A binder for this site on the BAG domain-containing protein of the spider Araneus ventricosus faces a problem of mixed chemistry. The surface spans helices and a loop, with leucine, proline and phenylalanine lying among charged and polar side chains. A partner has to cover the nonpolar groups without stripping water from polar ones that it cannot pair.

The target sequence is: MDRAKAKRATVRQLFTKLVTKMESATELPINERFTKVNKVESLFDLKNQLIEKIDELKKLDNEIEAIIDINDLEGELIASDKYRKNGISCRTKIERCILLLEKESNVIPRNETRNNNDSNIGSSNRNR

The starting design, a helical minibinder of 73 residues, is: SIYSEKERAEMIEFARYLIPAAYKVVDDEEEKSYYLSIALQLLKDIEYETISADEIFSKMRSVYFQIILGIPN

The two are predicted to dock like this:
Amino acid sequence: MDRAKAKRATVRQLFTKLVTKMESATELPINERFTKVNKVESLFDLKNQLIEKIDELKKLDNEIEAIIDINDLEGELIASDKYRKNGISCRTKIERCILLLEKESNVIPRNETRNNNDSNIGSSNRNR
Amino acid sequence: SIYSEKERAEMIEFARYLIPAAYKVVDDEEEKSYYLSIALQLLKDIEYETISADEIFSKMRSVYFQIILGIPN
């Protein structure tokens, strides 16, 4: 019990630090020398690290829940739920940020993909 | 001046991002001081134009990766 709780406390600290890193990384400015590609790669790396910590916490939570006194179980579940919700929220924010950045990249070469302003005026007009 | 107005603005914008990011992300007070000293030196280098824009951004990128991803130089 005590060893598993001590390990989980450390993993929880690392997880909280990772959440802070991801929040800072989503605010990274983009310019000619720090491109969307660089930002997406950083966010993807942090997302993978987040998933690893989430999975590790889930494993430790299950181990502790299996052996904890029933009288302590409710408090245990409430505390672990806080970390689980934070992980979901952070993962969702980073996935959304990556998706939006990749969509901007895919939209940029519009003149190359279809050249809708071309010979088919009717269809181009619907691009408003 | 060896920097365009756009390059100078981007350098300053990045520095304004890095300093708060270091304070948020780095737990150890000595590490915070270390990254602050690097950022202040970069601001001096920008002001006095002692190194190229490419070198400024390369150093800033290196600091970003150290702070956020834990990747050493």
């Amino acid at each position: 019990m005590d060893r598993a709780k001590a390990k989980r406390a450390t993993v929880r600290q690392l997880f909280t630090k990772l959440v802070t890193k991801m929040e800072s990384a989503t605010e990274l400015p983009i310019n000619e020398r720090f491109t969307k590609v660089n930002k997406v790669e950083s966010l993807f790396d942090l997302k993978n690290q987040l998933i690893e910590k989430i999975d590790e916490l889930k494993k430790l939570d299950n181990e502790i829940e299996a052996i904890i006194d029933i009288n302590d179980l409710e408090g245990e579940l409430i505390a672990s739920d806080k970390y689980r919700k934070n992980g979901i929220s952070c993962r969702t924010k980073i996935e959304r940020c990556i998706l939006l950045l990749e969509k901007e990249s895919n939209v940029i070469p519009r003149n190359e993909t279809r050249n809708n302003n071309d010979s088919n005026i009717g269809s181009s007009n619907r691009n408003r | 001046s060896i920097y365009s107005e756009k390059e100078r603005a981007e350098m300053i914008e990045f520095a304004r991002y890095l300093i708060p990011a270091a304070y948020k992300v780095v737990d150890d007070e000595e590490e915070k001081s270390y990254y602050l000293s690097i950022a202040l030196q970069l601001l001096k280098d920008i002001e006095y134009e002692t190194i190229s824009a490419d070198e400024i951004f390369s150093k800033m990128r290196s600091v970003y990766f150290q702070i956020i991803l834990g990747i050493p130089n």

All structures and outcomes here come from computational prediction, and real binding may differ.

At the start, the binder's first helix lies along the target's L28, P29 and N31 and reaches T20 and K21. Its third helix meets the target's F34, S42 and L46. Binder residues E7 and D54, one from each of these helices, form salt bridges with the target's R33. Each candidate is made from the current lead, the best design so far, and compared with it.

The first candidate, F57->W, ranks higher than the starting design. In the binder's third helix, phenylalanine rests against the target's R33, and tryptophan keeps that contact while extending to N31. The broader ring probably covers more of the loop, and aromatic faces are good partners for arginine and amide side chains. This candidate becomes the current lead.

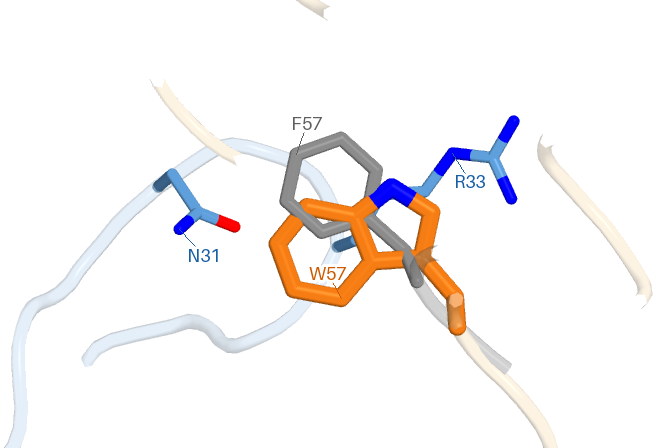
F57->W beside the target's N31 and R33, with the old side chain in gray, the new one in orange and target residues in blue. In every panel, a dashed line is a polar contact in that particular model; a bond that most other predictions lack is treated as absent in the text.

With E10->T, in the first helix, the ranking is essentially unchanged. Glutamate and threonine both lie against the target's N31, which suggests that this contact needs neither a negative charge nor a long side chain. The current lead keeps E10.

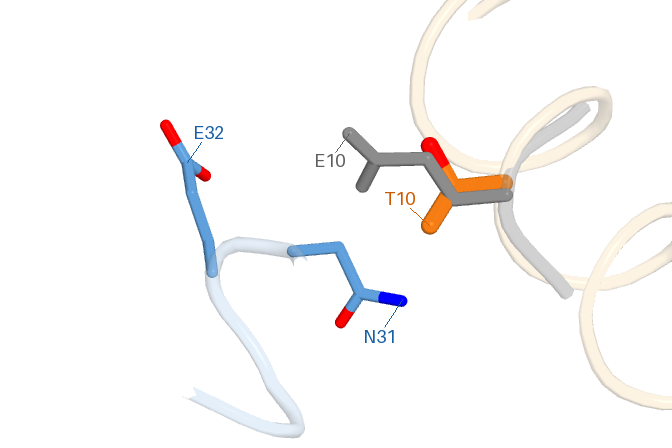
E10->T with the target's N31 and E32.

A53->E leaves the modelled interface about as it was. The alanine in the third helix only grazes the target's R33, whereas glutamate forms a salt bridge with it. That arginine is already paired with binder E7 and D54, so another carboxylate may have little to add. The substitution is not kept.

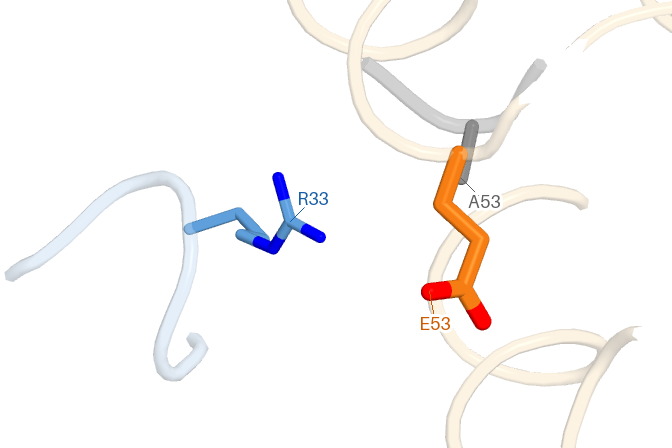
A53->E with the target's R33.

The next candidate, D54->E, ranks far lower. Aspartate in the third helix makes a salt bridge to the target's R33, but glutamate hardly reaches the arginine at all. The charge is the same and the side chain is longer by just a methylene group, so the likely cause is geometry: the carboxylate no longer sits where it can pair.

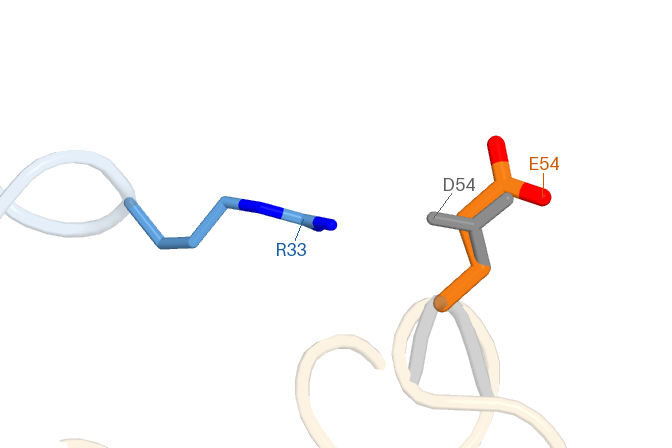
D54->E with the target's R33, the old binder superimposed on the new pose.

After E7->W, the modelled interface deteriorates sharply. The first helix gives up its salt bridge to the target's R33, and tryptophan lies against the arginine instead. An aromatic ring suits this same arginine from position 57, but from position 7 it is apparently a poor replacement for a negative charge.

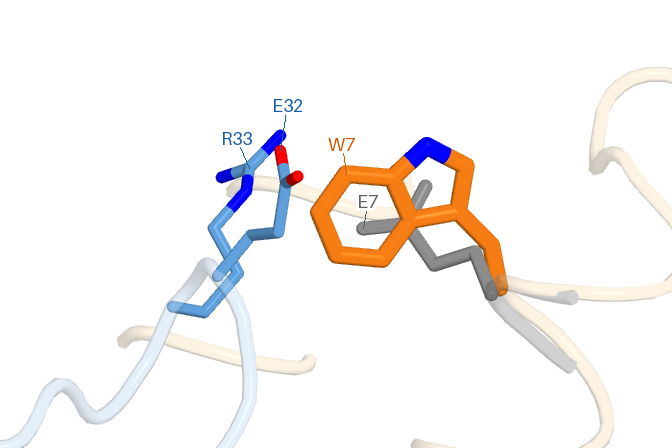
E7->W with the target's E32 and R33.

E10->L ranks lower than the current lead. Leucine touches the target's N31 just as glutamate and threonine do, so the contacts alone do not explain the difference. One possibility is that this spot, beside an amide, prefers a side chain able to hydrogen-bond with water or its neighbours.

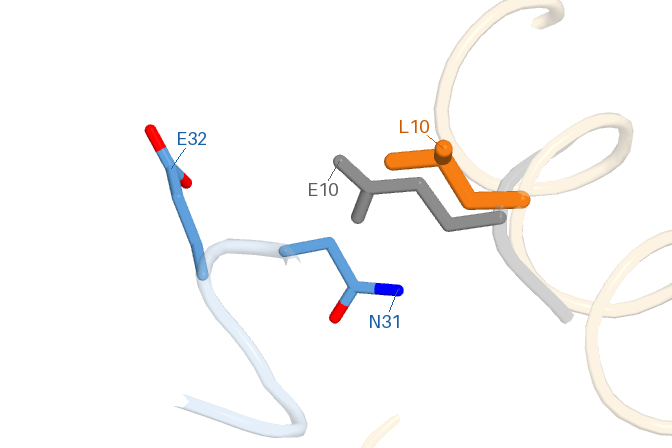
E10->L with the target's N31 and E32.

The combination E7->G/D54->N/I68->L ranks far lower. No reliable bound arrangement is predicted, so its contacts cannot be read. In the current lead, E7 and D54 pair with the target's R33, while I68, in the third helix, lies against the target's K21 and L46. Removing both charges is a plausible cause, given the earlier single substitutions, but this candidate cannot apportion the loss.

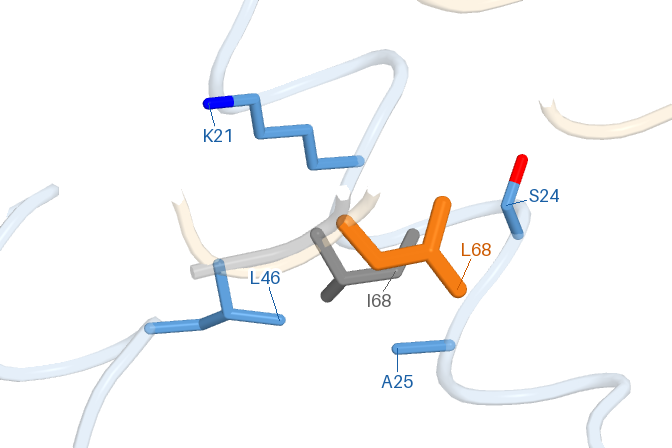
I68->L, from the combined candidate, with the target's K21, S24, A25 and L46.

With I68->W, the modelled interface deteriorates. Tryptophan stays against the target's K21 and forms hydrogen bonds to its backbone and to S24, while binder Y64 gains contact with the target's A25. Isoleucine's contact with the target's L46 disappears, however. The new bonds may not make up for that nonpolar packing, since hydrogen bonds at an interface largely replace ones already made with water.

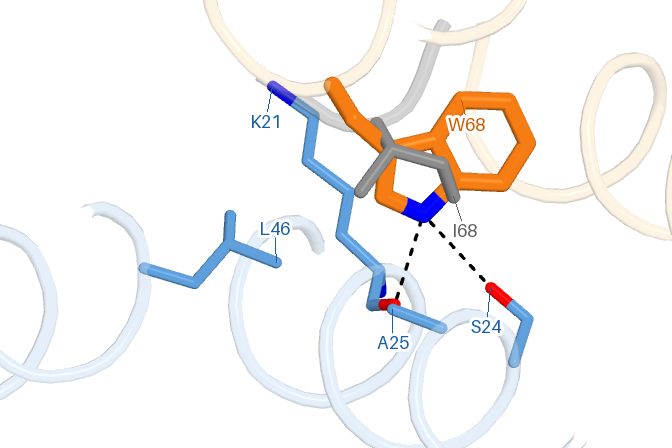
I68->W with the target's K21, S24, A25 and L46.

On its own, I68->L ranks lower. Leucine keeps the target's K21 but meets A25 in place of L46, and binder F65 loses contact with the target's F34. Leucine and isoleucine differ only in branching, so shape seems to matter here. Both single substitutions at position 68 give up L46, a possible common cause, and the current lead retains isoleucine.

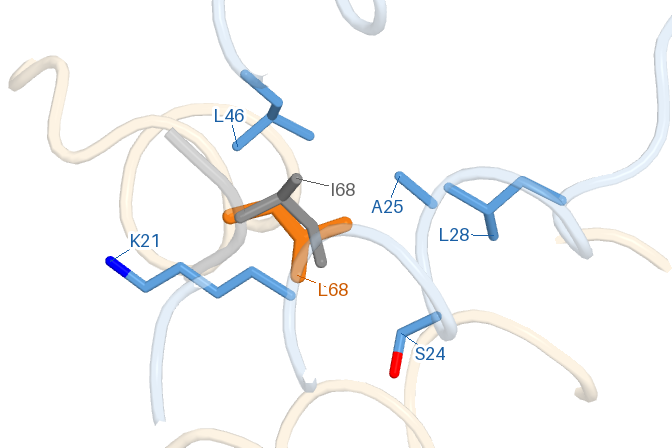
I68->L with the target's K21, S24, A25, L28 and L46.

R61->F makes no clear difference to the ranking. In the third helix, arginine lies against the target's F34 and donates a hydrogen bond to the backbone of R33. Phenylalanine contacts both residues without that bond, and binder F65 again parts from F34. The added packing may roughly offset these losses. R61 stays.

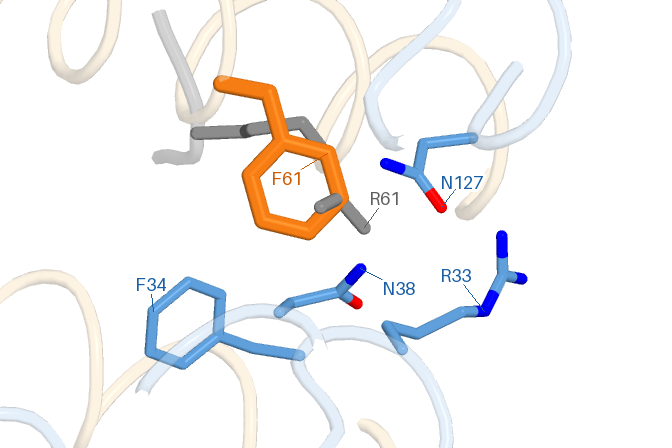
R61->F with the target's R33, F34 and N38.

The candidate carrying F14->Y ranks lower. From the first helix, either ring rests on the target's L28, P29 and F34, and tyrosine adds a hydrogen bond to the backbone of P29. The contacts therefore show no obvious loss. The hydroxyl may be costly to bury in this nonpolar patch, or may crowd it.

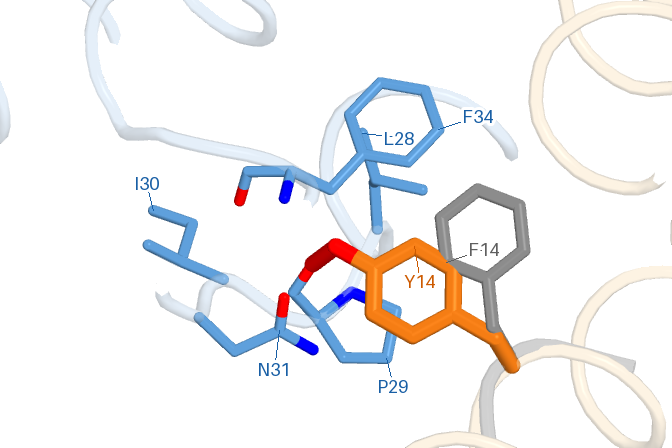
F14->Y with the target's loop residues L28, P29, I30, N31 and F34.

With E13->L/W57->D/R61->L, the modelled interface deteriorates greatly. Leucine at position 13 keeps the contact with the target's P29. Aspartate at 57 forms a salt bridge to R33 but loses the tryptophan's reach to N31, and leucine at 61 meets F34 and N38 without the hydrogen bond to the backbone of R33. Binder E10 also comes close to the target's like-charged E32, and binder F65 leaves F34. No single substitution can be blamed, but the new salt bridge clearly does not rescue the set.

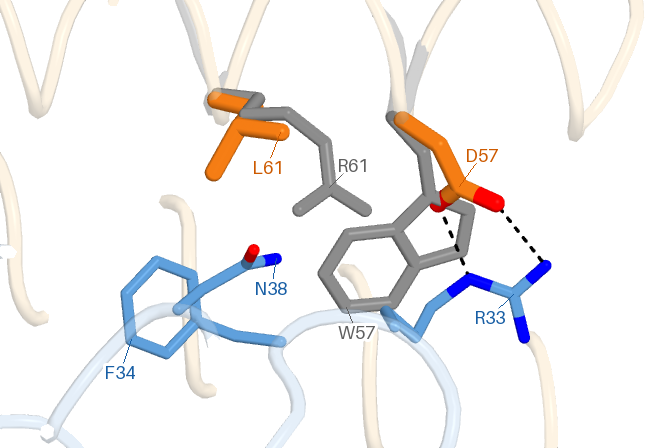
W57->D and R61->L with the target's R33, F34 and N38, the old binder superimposed on the new pose.

V25->T improves the modelled interface. Both side chains, in the first helix, sit against the target's T20 and K21, so the gain is not traceable to a new contact. Threonine has nearly the shape of valine, with a hydroxyl in place of a methyl, and may be better suited to these polar neighbours. The current lead now carries T25 along with W57.

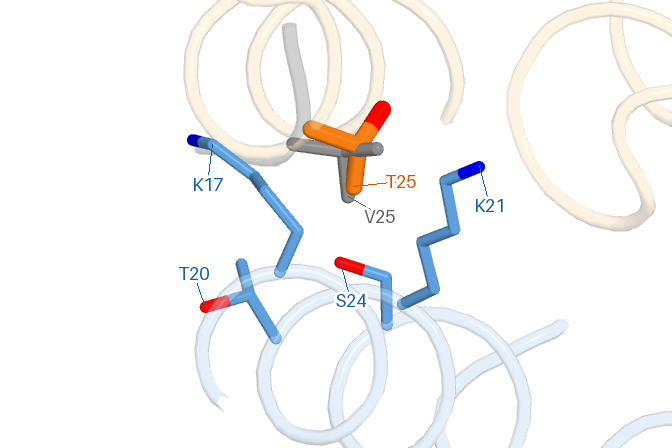
V25->T with the target's K17, T20, K21 and S24.

The candidate A39->L ranks higher. This position is in the binder's second helix, and neither residue makes lasting contact with the target. The effect is presumably indirect, perhaps through better packing among the binder's own helices. L39 is carried into the current lead.

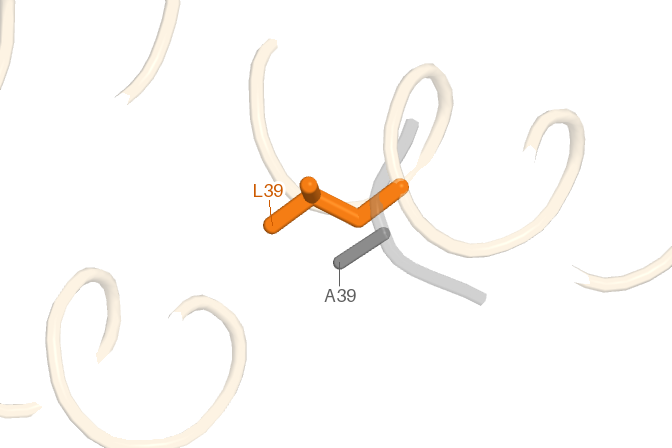
A39->L, with no target residue near enough to be shown.

For R8->K, the ranking holds steady. Neither side chain at this position in the first helix consistently touches the target, and the positive charge is conserved, so little change is to be expected. The current lead keeps R8.

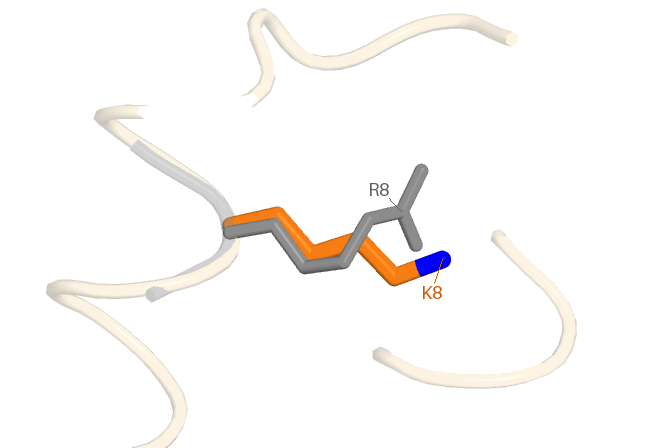
R8->K, with no target residue within drawing range.

F14->V/D27->N/F65->N ranks higher and becomes the current lead. Valine at position 14 keeps the target's P29 and F34 but releases L28. Asparagine at 27, in a binder loop, gives up aspartate's salt bridge and only brushes the target's K17, while asparagine at 65 lacks phenylalanine's contact with F34. Elsewhere, binder W57 now reaches the target's F34, and binder R61 forms a hydrogen bond to its N38. Binder I68 loses the target's K21 and L46, and binder L69 loses D45.

The smaller side chains may let the binder settle differently around F34, although none of these substitutions is tested alone and none can take the credit. The result also shows that the contact between I68 and L46 is dispensable in this altered arrangement.

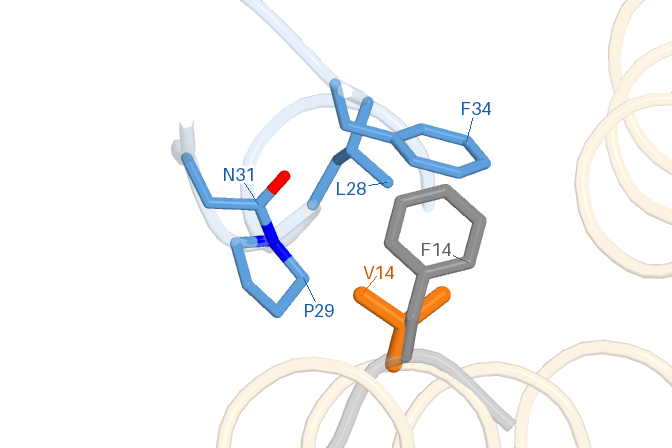
F14->V, from the combined candidate, with the target's L28, P29, N31 and F34.

This candidate is the best overall. It carries F14->V/V25->T/D27->N/A39->L/F57->W/F65->N, ranks far higher than the starting design, and has a confidently predicted interface.

The final sequence is: SIYSEKERAEMIEVARYLIPAAYKTVNDEEEKSYYLSILLQLLKDIEYETISADEIWSKMRSVYNQIILGIPN

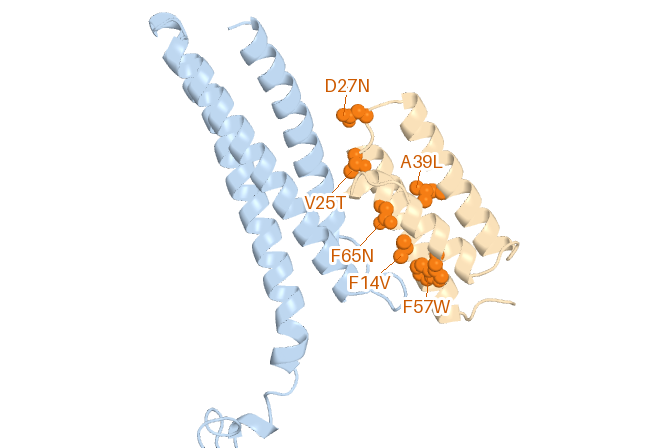
The whole final complex, with the target in pale blue, the binder in pale orange and the side chains that differ from the start as orange spheres.

For this target, the predictions favor a binder that holds R33 between well-placed carboxylates, glutamate at binder position 7 and aspartate at 54, with tryptophan at 57 spanning the target's N31, R33 and F34. Around the target's P29 and F34 they favor a nonpolar side chain at position 14, which can be as small as valine in the final combination. They also prefer polar residues at the margins: glutamate or threonine at 10, beside the target's N31, and threonine at 25, beside its T20 and K21. Leucine at 39 helps from outside the interface.

Binder Y17, M60, Y64 and L69 complete the modelled packing, with the tyrosines hydrogen-bonding to the target's S24 backbone and S42, though these positions are never varied. Position 61 accepts arginine or phenylalanine against the target's F34, and isoleucine is the best residue tried at 68.

The predictions argue against lengthening D54, trading the charge of E7 for bulk, and placing leucine at 10 or tyrosine at 14. They give little reason to add further acids around the target's R33, or to value a hydrogen bond without regard to its surroundings. What they favor is a close fit to the target's loop, with charge placed exactly where its arginine can use it.